# A nanobody against a DUF2255 family protein

The site on this DUF2255 family protein from Halobacteriales poses a problem of mixed chemistry. Its strands and an adjoining loop offer largely nonpolar surface, while the neighbouring helices carry arginines, glutamates and amides. A binder must cover the first without stripping the others of water and leaving them unpartnered.

Target sequence: MELSSLPKRPFELAELQELNESGRFRAVLPGAVFDLEGSDRKLVPVAVLVTPGEDGRVVGVGYDFETGWNRVTSEAVGDAVRDQVEAAGERLRVWTEETGQRWAEPDGATALVDHVRERSQAE

Starting nanobody (VHH): QLQLVESGGGLVQAGGSMRLSCAASGFIFLYTVGWHRQAPGKQRELVAKILSVFTSYDDSVKGRFTISRDNTKNTVYLQMNSLKVEDTAVYYCAARLPLLDDDDDYWGQGTQVTVSS

All structures and binding outcomes here are computed predictions, not measurements. Residues are numbered sequentially along each chain, not by an antibody scheme.

At the start, the binder's CDR1 loop lies across target Leu29, Gly31 and Ala32, CDR3 meets the helix bearing target Arg82, Val85 and Glu86, and CDR2 touches target Lys42. Every replacement is made in the binder, on the best design so far.

## Step 1. Positions 26, 30 and 99

If glycine 26 to lysine, leucine 30 to isoleucine and leucine 99 to glutamine are tested together, the variant should come out behind the starting design. Binder Leu30 originally rests against target Leu29, Gly31 and Val48, while the other two residues only graze the surface. The variant cannot be placed reliably, no single replacement can be blamed, and none is kept.

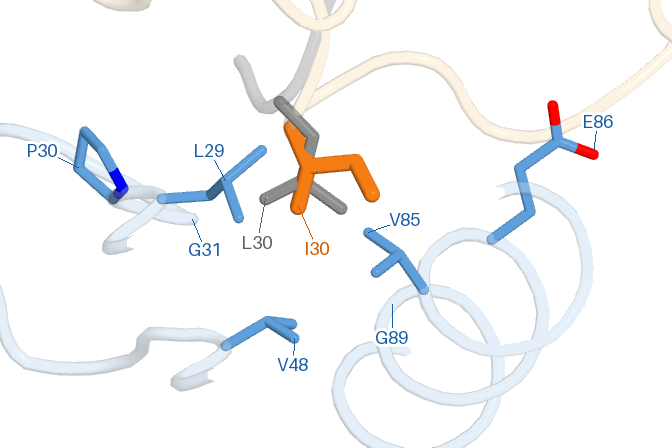
Leucine 30 to isoleucine, with the old side chain gray, the new one orange, and target residues including Leu29, Gly31 and Val48 blue. These views use one predicted model apiece and draw its polar contacts as dashes; the description keeps to bonds found in a majority of the models.

## Step 2. Position 52

Under serine 52 to leucine, the predicted affinity moves sharply downward. Binder Ser52 only brushes target Leu13, and the leucine variant has no dependable modelled position. So slight a contact does not explain the loss. The starting design stands.

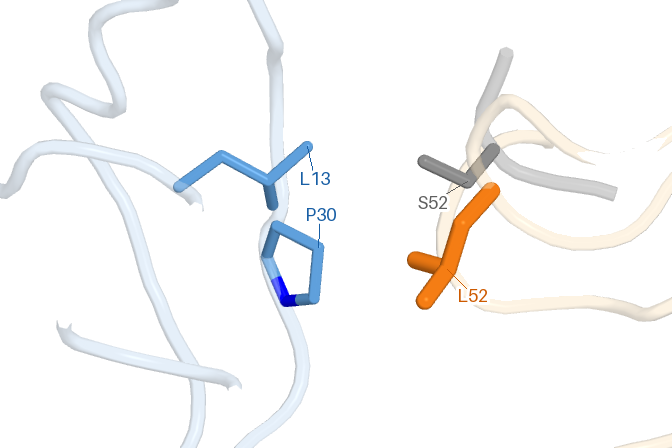
Serine 52 to leucine, beside target Leu13 and Pro30.

## Step 3. Positions 29 and 97

The mutant with phenylalanine 29 to serine and leucine 97 to asparagine should bind far less avidly than the starting design. Binder Phe29 covers target Gly31 and Ala32, and binder Leu97 lies along target Arg82, Val85 and Glu86. The new contacts are uncertain, but polar side chains plausibly give up nonpolar burial at both patches. Neither is kept.

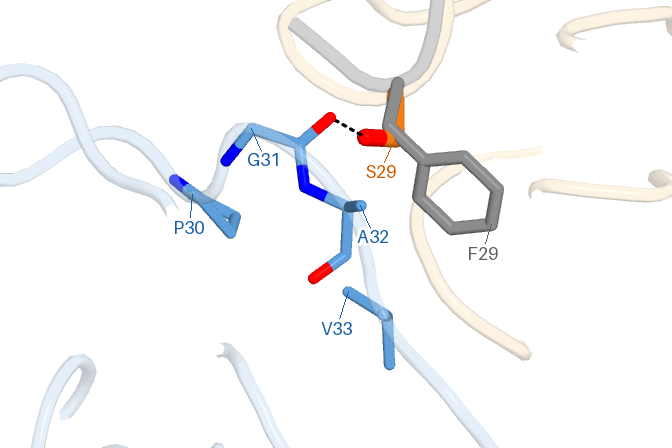
Phenylalanine 29 to serine, with target Pro30 through Val33.

## Step 4. Positions 53, 97 and 100

Binding after valine 53 to isoleucine, leucine 97 to isoleucine and leucine 100 to aspartate is predicted to be stronger. Binder Ile53 keeps the contact with target Lys42, binder Ile97 keeps target Arg82, Val85 and Glu86, and position 100 has no lasting partner before or after. These unchanged contacts do not reveal which replacement helps. All three are carried forward.

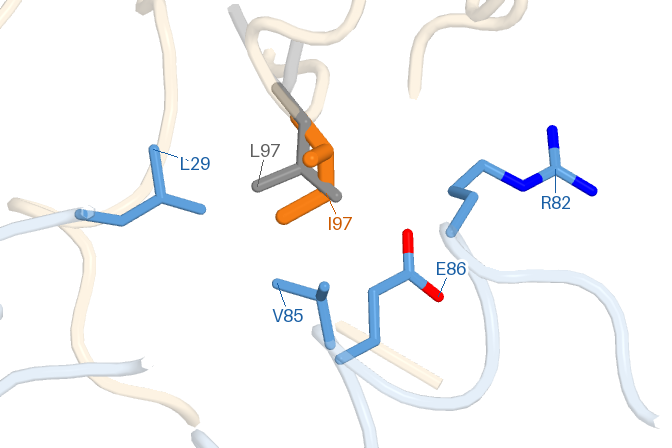
Leucine 97 to isoleucine, among target Leu29, Arg82, Val85 and Glu86.

## Step 5. Positions 31 and 53

If tyrosine 31 to arginine and isoleucine 53 to glutamine are tested, the pair should come out far behind the best design so far. In that design, binder Tyr31 leans on target Glu86 and binder Ile53 on target Lys42. Arginine could in principle pair with the glutamate, but no trustworthy arrangement emerges. Both replacements are dropped.

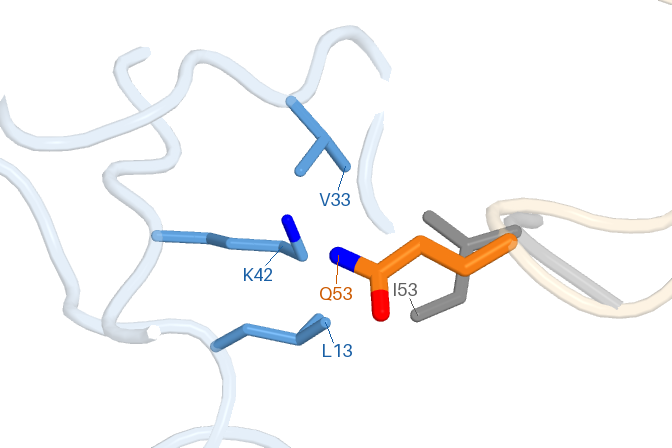
Isoleucine 53 to glutamine, overlaid on the earlier pose near target Leu13, Val33 and Lys42.

## Step 6. Positions 29, 99 and 106

Under phenylalanine 29 to alanine, leucine 99 to phenylalanine and tyrosine 106 to asparagine, the computed affinity falls steeply. Beforehand, binder Phe29 spans target Gly31 to Val33, binder Leu99 meets target Val81 and Arg82, and binder Tyr106 hydrogen-bonds to target Glu86. The variant's placement is unresolved, and either the rings removed or the ring added could be responsible. It is set aside.

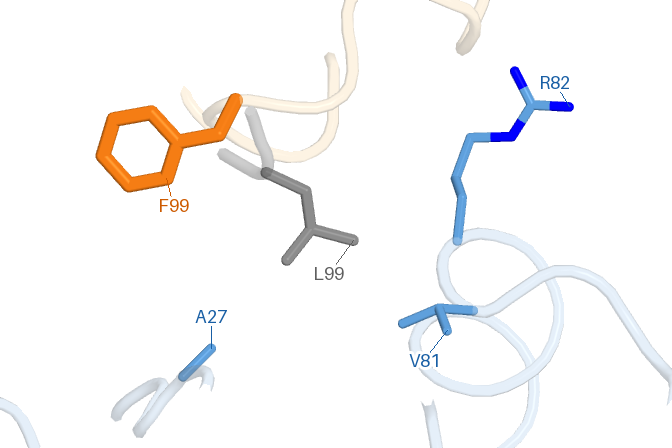
Leucine 99 to phenylalanine, overlaid on the earlier pose near target Ala27, Val81 and Arg82.

## Step 7. Positions 30 and 52

The mutant with leucine 30 to tryptophan and serine 52 to glycine should bind much less avidly than the best design so far. Binder Leu30 sits among target Leu29, Gly31 and Val48, while binder Ser52 skims target Pro30. An indole may crowd the first site, or glycine may loosen CDR2, but the new geometry is too doubtful to decide. Neither is retained.

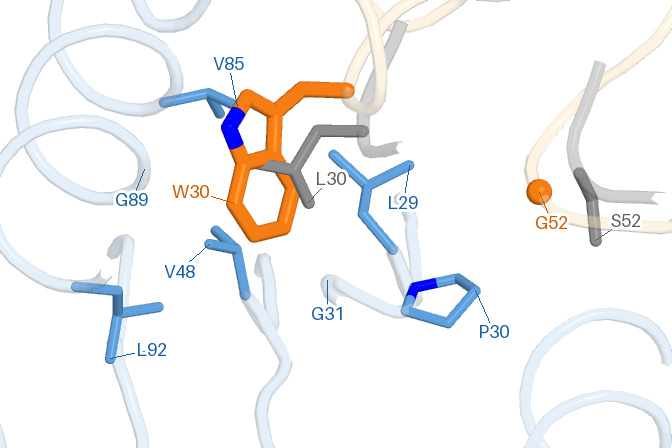
Leucine 30 to tryptophan and serine 52 to glycine, with target Leu29, Pro30, Gly31 and Val48.

## Step 8. Positions 27, 31 and 104

Binding after phenylalanine 27 to glutamine, tyrosine 31 to arginine and aspartate 104 to glutamate is expected to be far weaker. Binder Phe27 contacts target Val46, Gly89, Leu92 and Arg93, binder Tyr31 meets target Glu86, and binder Asp104 forms a salt bridge with target Arg82. The replacements put both packing and charge pairing at risk. The variant finds no convincing fit and is discarded.

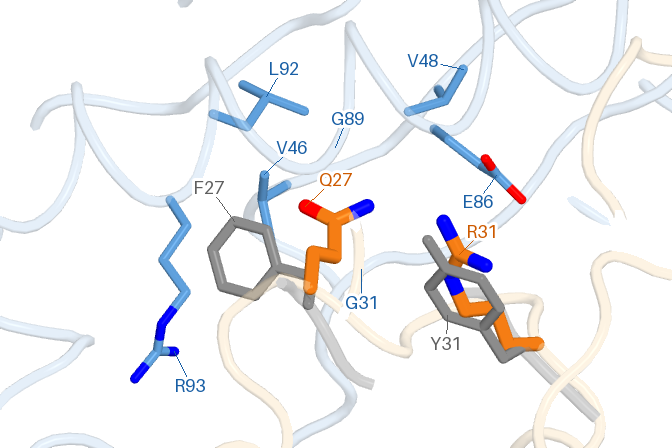
Phenylalanine 27 to glutamine and tyrosine 31 to arginine, overlaid on the earlier pose near target Val46, Glu86, Leu92 and Arg93.

## Step 9. Position 54

If phenylalanine 54 to histidine is tested, it should come out about level with the best design so far. Binder Phe54 has no steady partner, and the histidine just reaches target Gln17. Elsewhere, gains and losses may cancel: target Glu86 gains a hydrogen bond from the backbone of binder Leu2 but loses its packing with binder Tyr31 and Ile97, and binder Asp104 settles against target Arg82. The step 4 design stays.

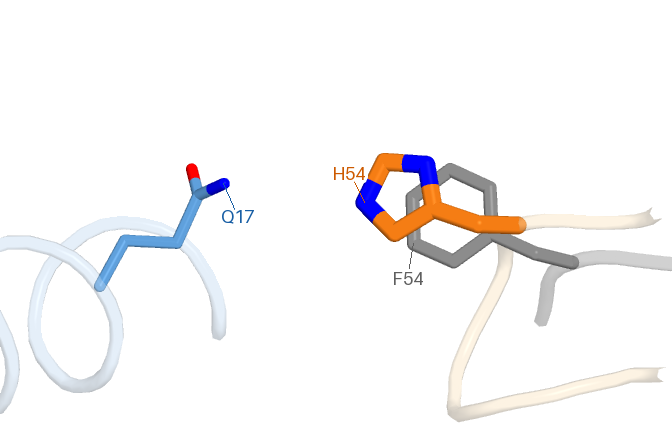
Phenylalanine 54 to histidine, beside target Gln17.

## Step 10. Position 99

Under leucine 99 to phenylalanine alone, the predicted affinity drops a long way. Binder Leu99 fits against target Val81 and Arg82, whereas the variant cannot be seated with confidence. The broad, rigid ring probably suits this spot poorly, which could by itself account for step 6. Leucine remains.

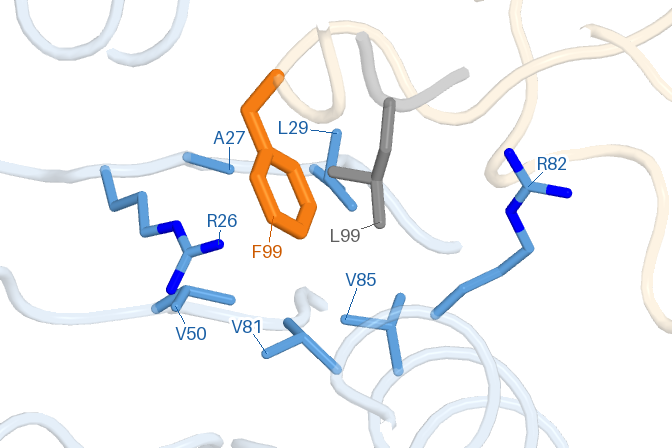
Leucine 99 to phenylalanine, among target Arg26, Ala27, Val81, Arg82 and Val85.

## Step 11. Positions 31, 98 and 104

The mutant with tyrosine 31 to histidine, proline 98 to glutamate and aspartate 104 to leucine should bind far less avidly than the best design so far. It changes the ring against target Glu86, puts a charge where proline grazes target Leu29, and removes the carboxylate paired with target Arg82. Any of these might be costly, and the new contacts cannot be established. None goes forward.

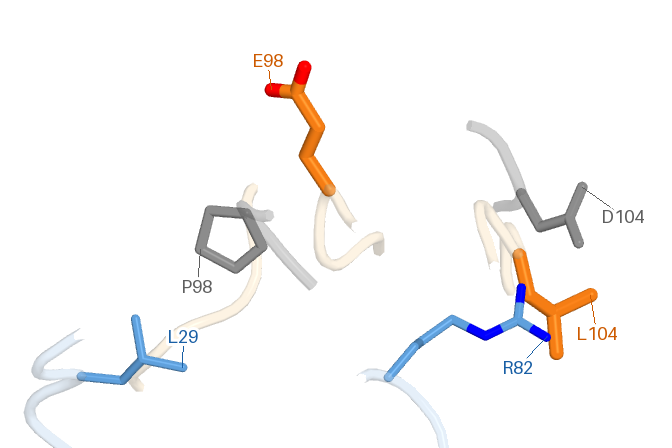
Aspartate 104 to leucine and proline 98 to glutamate, overlaid on the earlier pose near target Leu29 and Arg82.

## Step 12. Positions 29, 30 and 31

Binding after phenylalanine 29 to isoleucine, leucine 30 to isoleucine and tyrosine 31 to arginine is computed to be much weaker. The original trio covers target Leu29, Gly31 to Val33, Val48 and Glu86; the new trio yields no reliable complex and is dropped. Binder Arg31 also appears in steps 5 and 8, but never alone, so it is only a suspect.

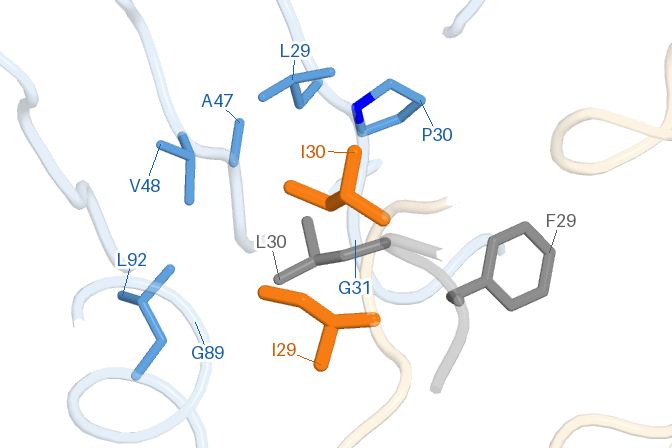
Leucine 30 and phenylalanine 29 each to isoleucine, with target Leu29, Pro30, Gly31 and Val48.

## Step 13. Positions 27 and 29

If phenylalanine 27 to threonine and phenylalanine 29 to leucine are tested, the pair should trail the best design so far by a wide margin. Binder Phe27 reaches target Val46 and the helix around Gly89, while binder Phe29 covers the target loop at Gly31. Smaller side chains may cover too little, although their positions are uncertain. The variant is not adopted.

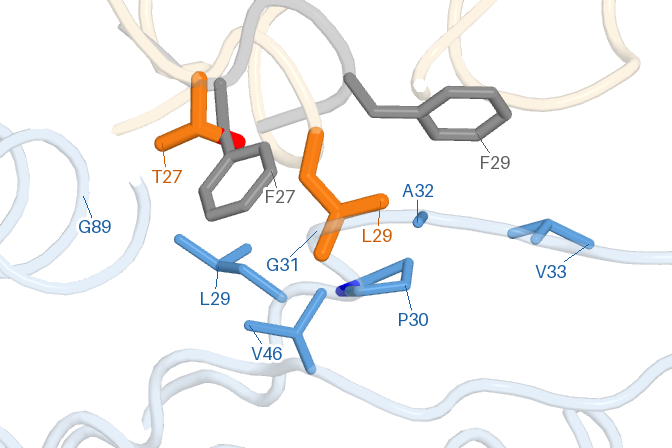
Phenylalanine 27 to threonine and phenylalanine 29 to leucine, overlaid on the earlier pose near target Gly31, Ala32, Val46 and Gly89.

## Step 14. Positions 27 and 54

Under phenylalanine 27 to leucine and phenylalanine 54 to histidine, the modelled affinity moves upward. Binder Leu27 keeps target Gly89, gives up Val46, Leu92 and Arg93, and gains target Gly31, which binder Leu30 releases. Binder His54 lightly touches target Gln17, where phenylalanine has no steady contact.

Because histidine alone makes little difference in step 9, the gain appears to need Leu27, perhaps because a flexible aliphatic chain fits closely over the target's glycines. Both replacements are carried forward.

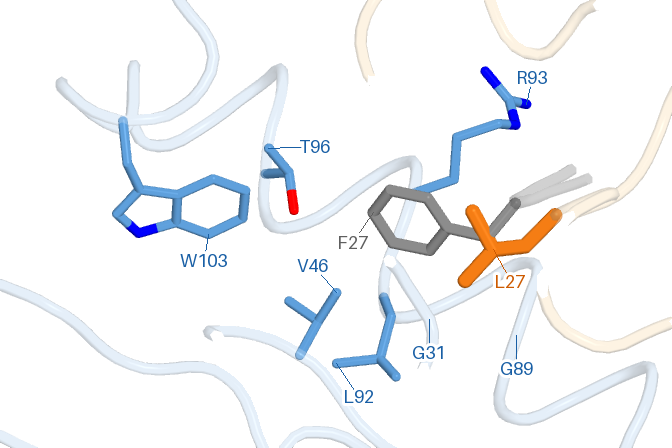
Phenylalanine 27 to leucine, among target Gly31, Val46, Gly89, Leu92 and Arg93.

## Step 15. Positions 26 and 99

The mutant with glycine 26 to glutamate and leucine 99 to isoleucine should bind far less avidly than the step 14 design. Binder Gly26 lies at the edge of target Glu90, and binder Leu99 rests on target Val81. Repulsion between glutamates or awkward branching near the backbone could explain the loss, but no firm structure confirms either. Both are dropped.

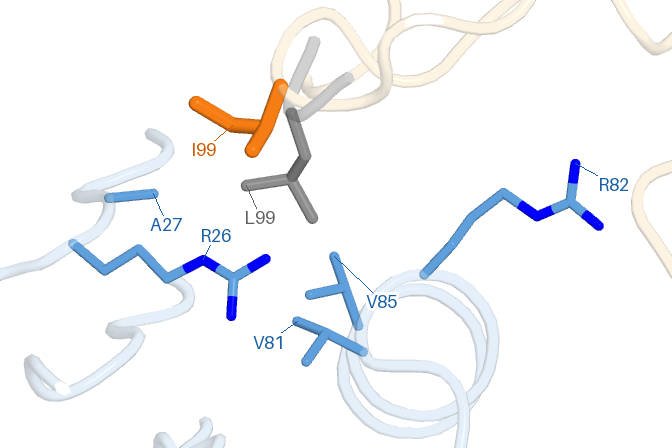
Leucine 99 to isoleucine, overlaid on the earlier pose near target Arg26, Val81, Arg82 and Val85.

## Step 16. Position 52

Binding after serine 52 to leucine, now made on the step 14 design, is predicted to be stronger. Serine only skims target Leu13, Pro30 and Val33, whereas leucine nestles against target Gln17, Asn20 and Pro30, plausibly filling space between helix and strand. Binder Ile53 trades target Val33 and Lys42 for Gln17, binder Asn71 gains packing with target Val33, and binder Pro98 closes on target Leu29.

The same replacement fares very poorly in step 2, so its benefit appears to depend on the intervening changes, though which ones is unknown. Here it is kept.

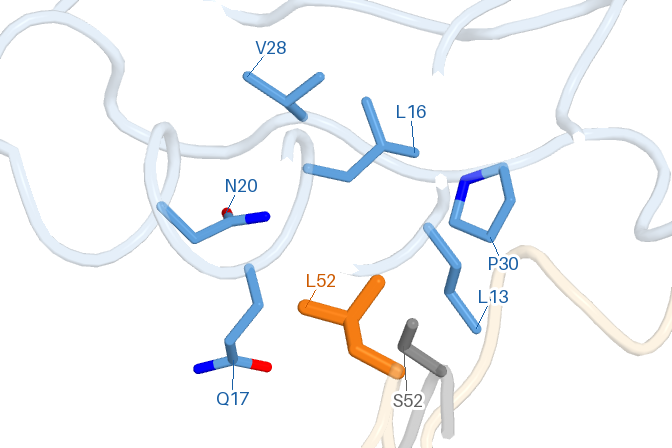
Serine 52 to leucine, with the old binder overlaid on the new pose near target Gln17, Asn20 and Pro30.

## Step 17. Positions 52 and 54

If leucine 52 to serine and histidine 54 to phenylalanine are tested, the pair should come out behind the best design so far. Either ring at binder position 54 lies against target Gln17, but serine gives up the close fit with target Gln17, Asn20 and Pro30. Binder Ile53 returns to target Val33 and Lys42, while binder Leu27 and Asn71 lose packing with target Gly31 and Val33, respectively. This near reversal of step 16 supports a role for binder Leu52. Neither replacement is kept.

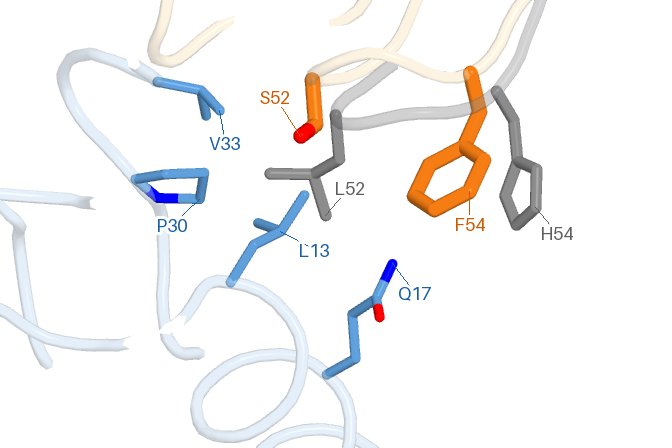
Leucine 52 to serine and histidine 54 to phenylalanine, with the old binder overlaid on the new pose near target Leu13, Gln17, Pro30 and Val33.

## The resulting design

The best design overall comes from step 16 and is predicted to bind far better than the start. It carries the new residues Leu27, Leu52, Ile53, His54, Ile97 and Asp100.

Final sequence: QLQLVESGGGLVQAGGSMRLSCAASGLIFLYTVGWHRQAPGKQRELVAKILLIHTSYDDSVKGRFTISRDNTKNTVYLQMNSLKVEDTAVYYCAARIPLDDDDDDYWGQGTQVTVSS

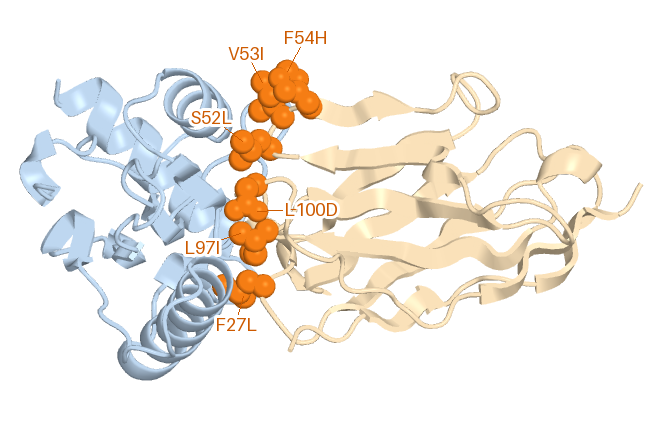
The whole final complex, with the target pale blue, the binder pale orange and side chains that differ from the start as orange spheres.

## What this target asks of a binder

The predictions favor nonpolar cover over the target's Leu29 to Val33 stretch. Binder Phe29 supplies a ring, binder Leu30 adds packing and a backbone hydrogen bond with target Pro30, and binder Leu27 bridges to the helix at target Gly89. The binder's framework Asn71 hydrogen-bonds to the backbone of target Val33.

Along the target helix from Val81 to Glu86, they favor aliphatic side chains at binder positions 97 and 99, with Tyr31 and Tyr106 offering hydroxyls to target Glu86 and an aspartate near target Arg82. In CDR2 they favor Leu52 beside Ile53, facing target Gln17, although that leucine helps only in the later background. Position 54 accepts either ring tried.

The clearest thing to avoid is phenylalanine at binder position 99. The predictions also disfavor combinations that make position 27 polar or replace Phe29, Leu30, Tyr31 or Asp104, though their individual costs are not isolated.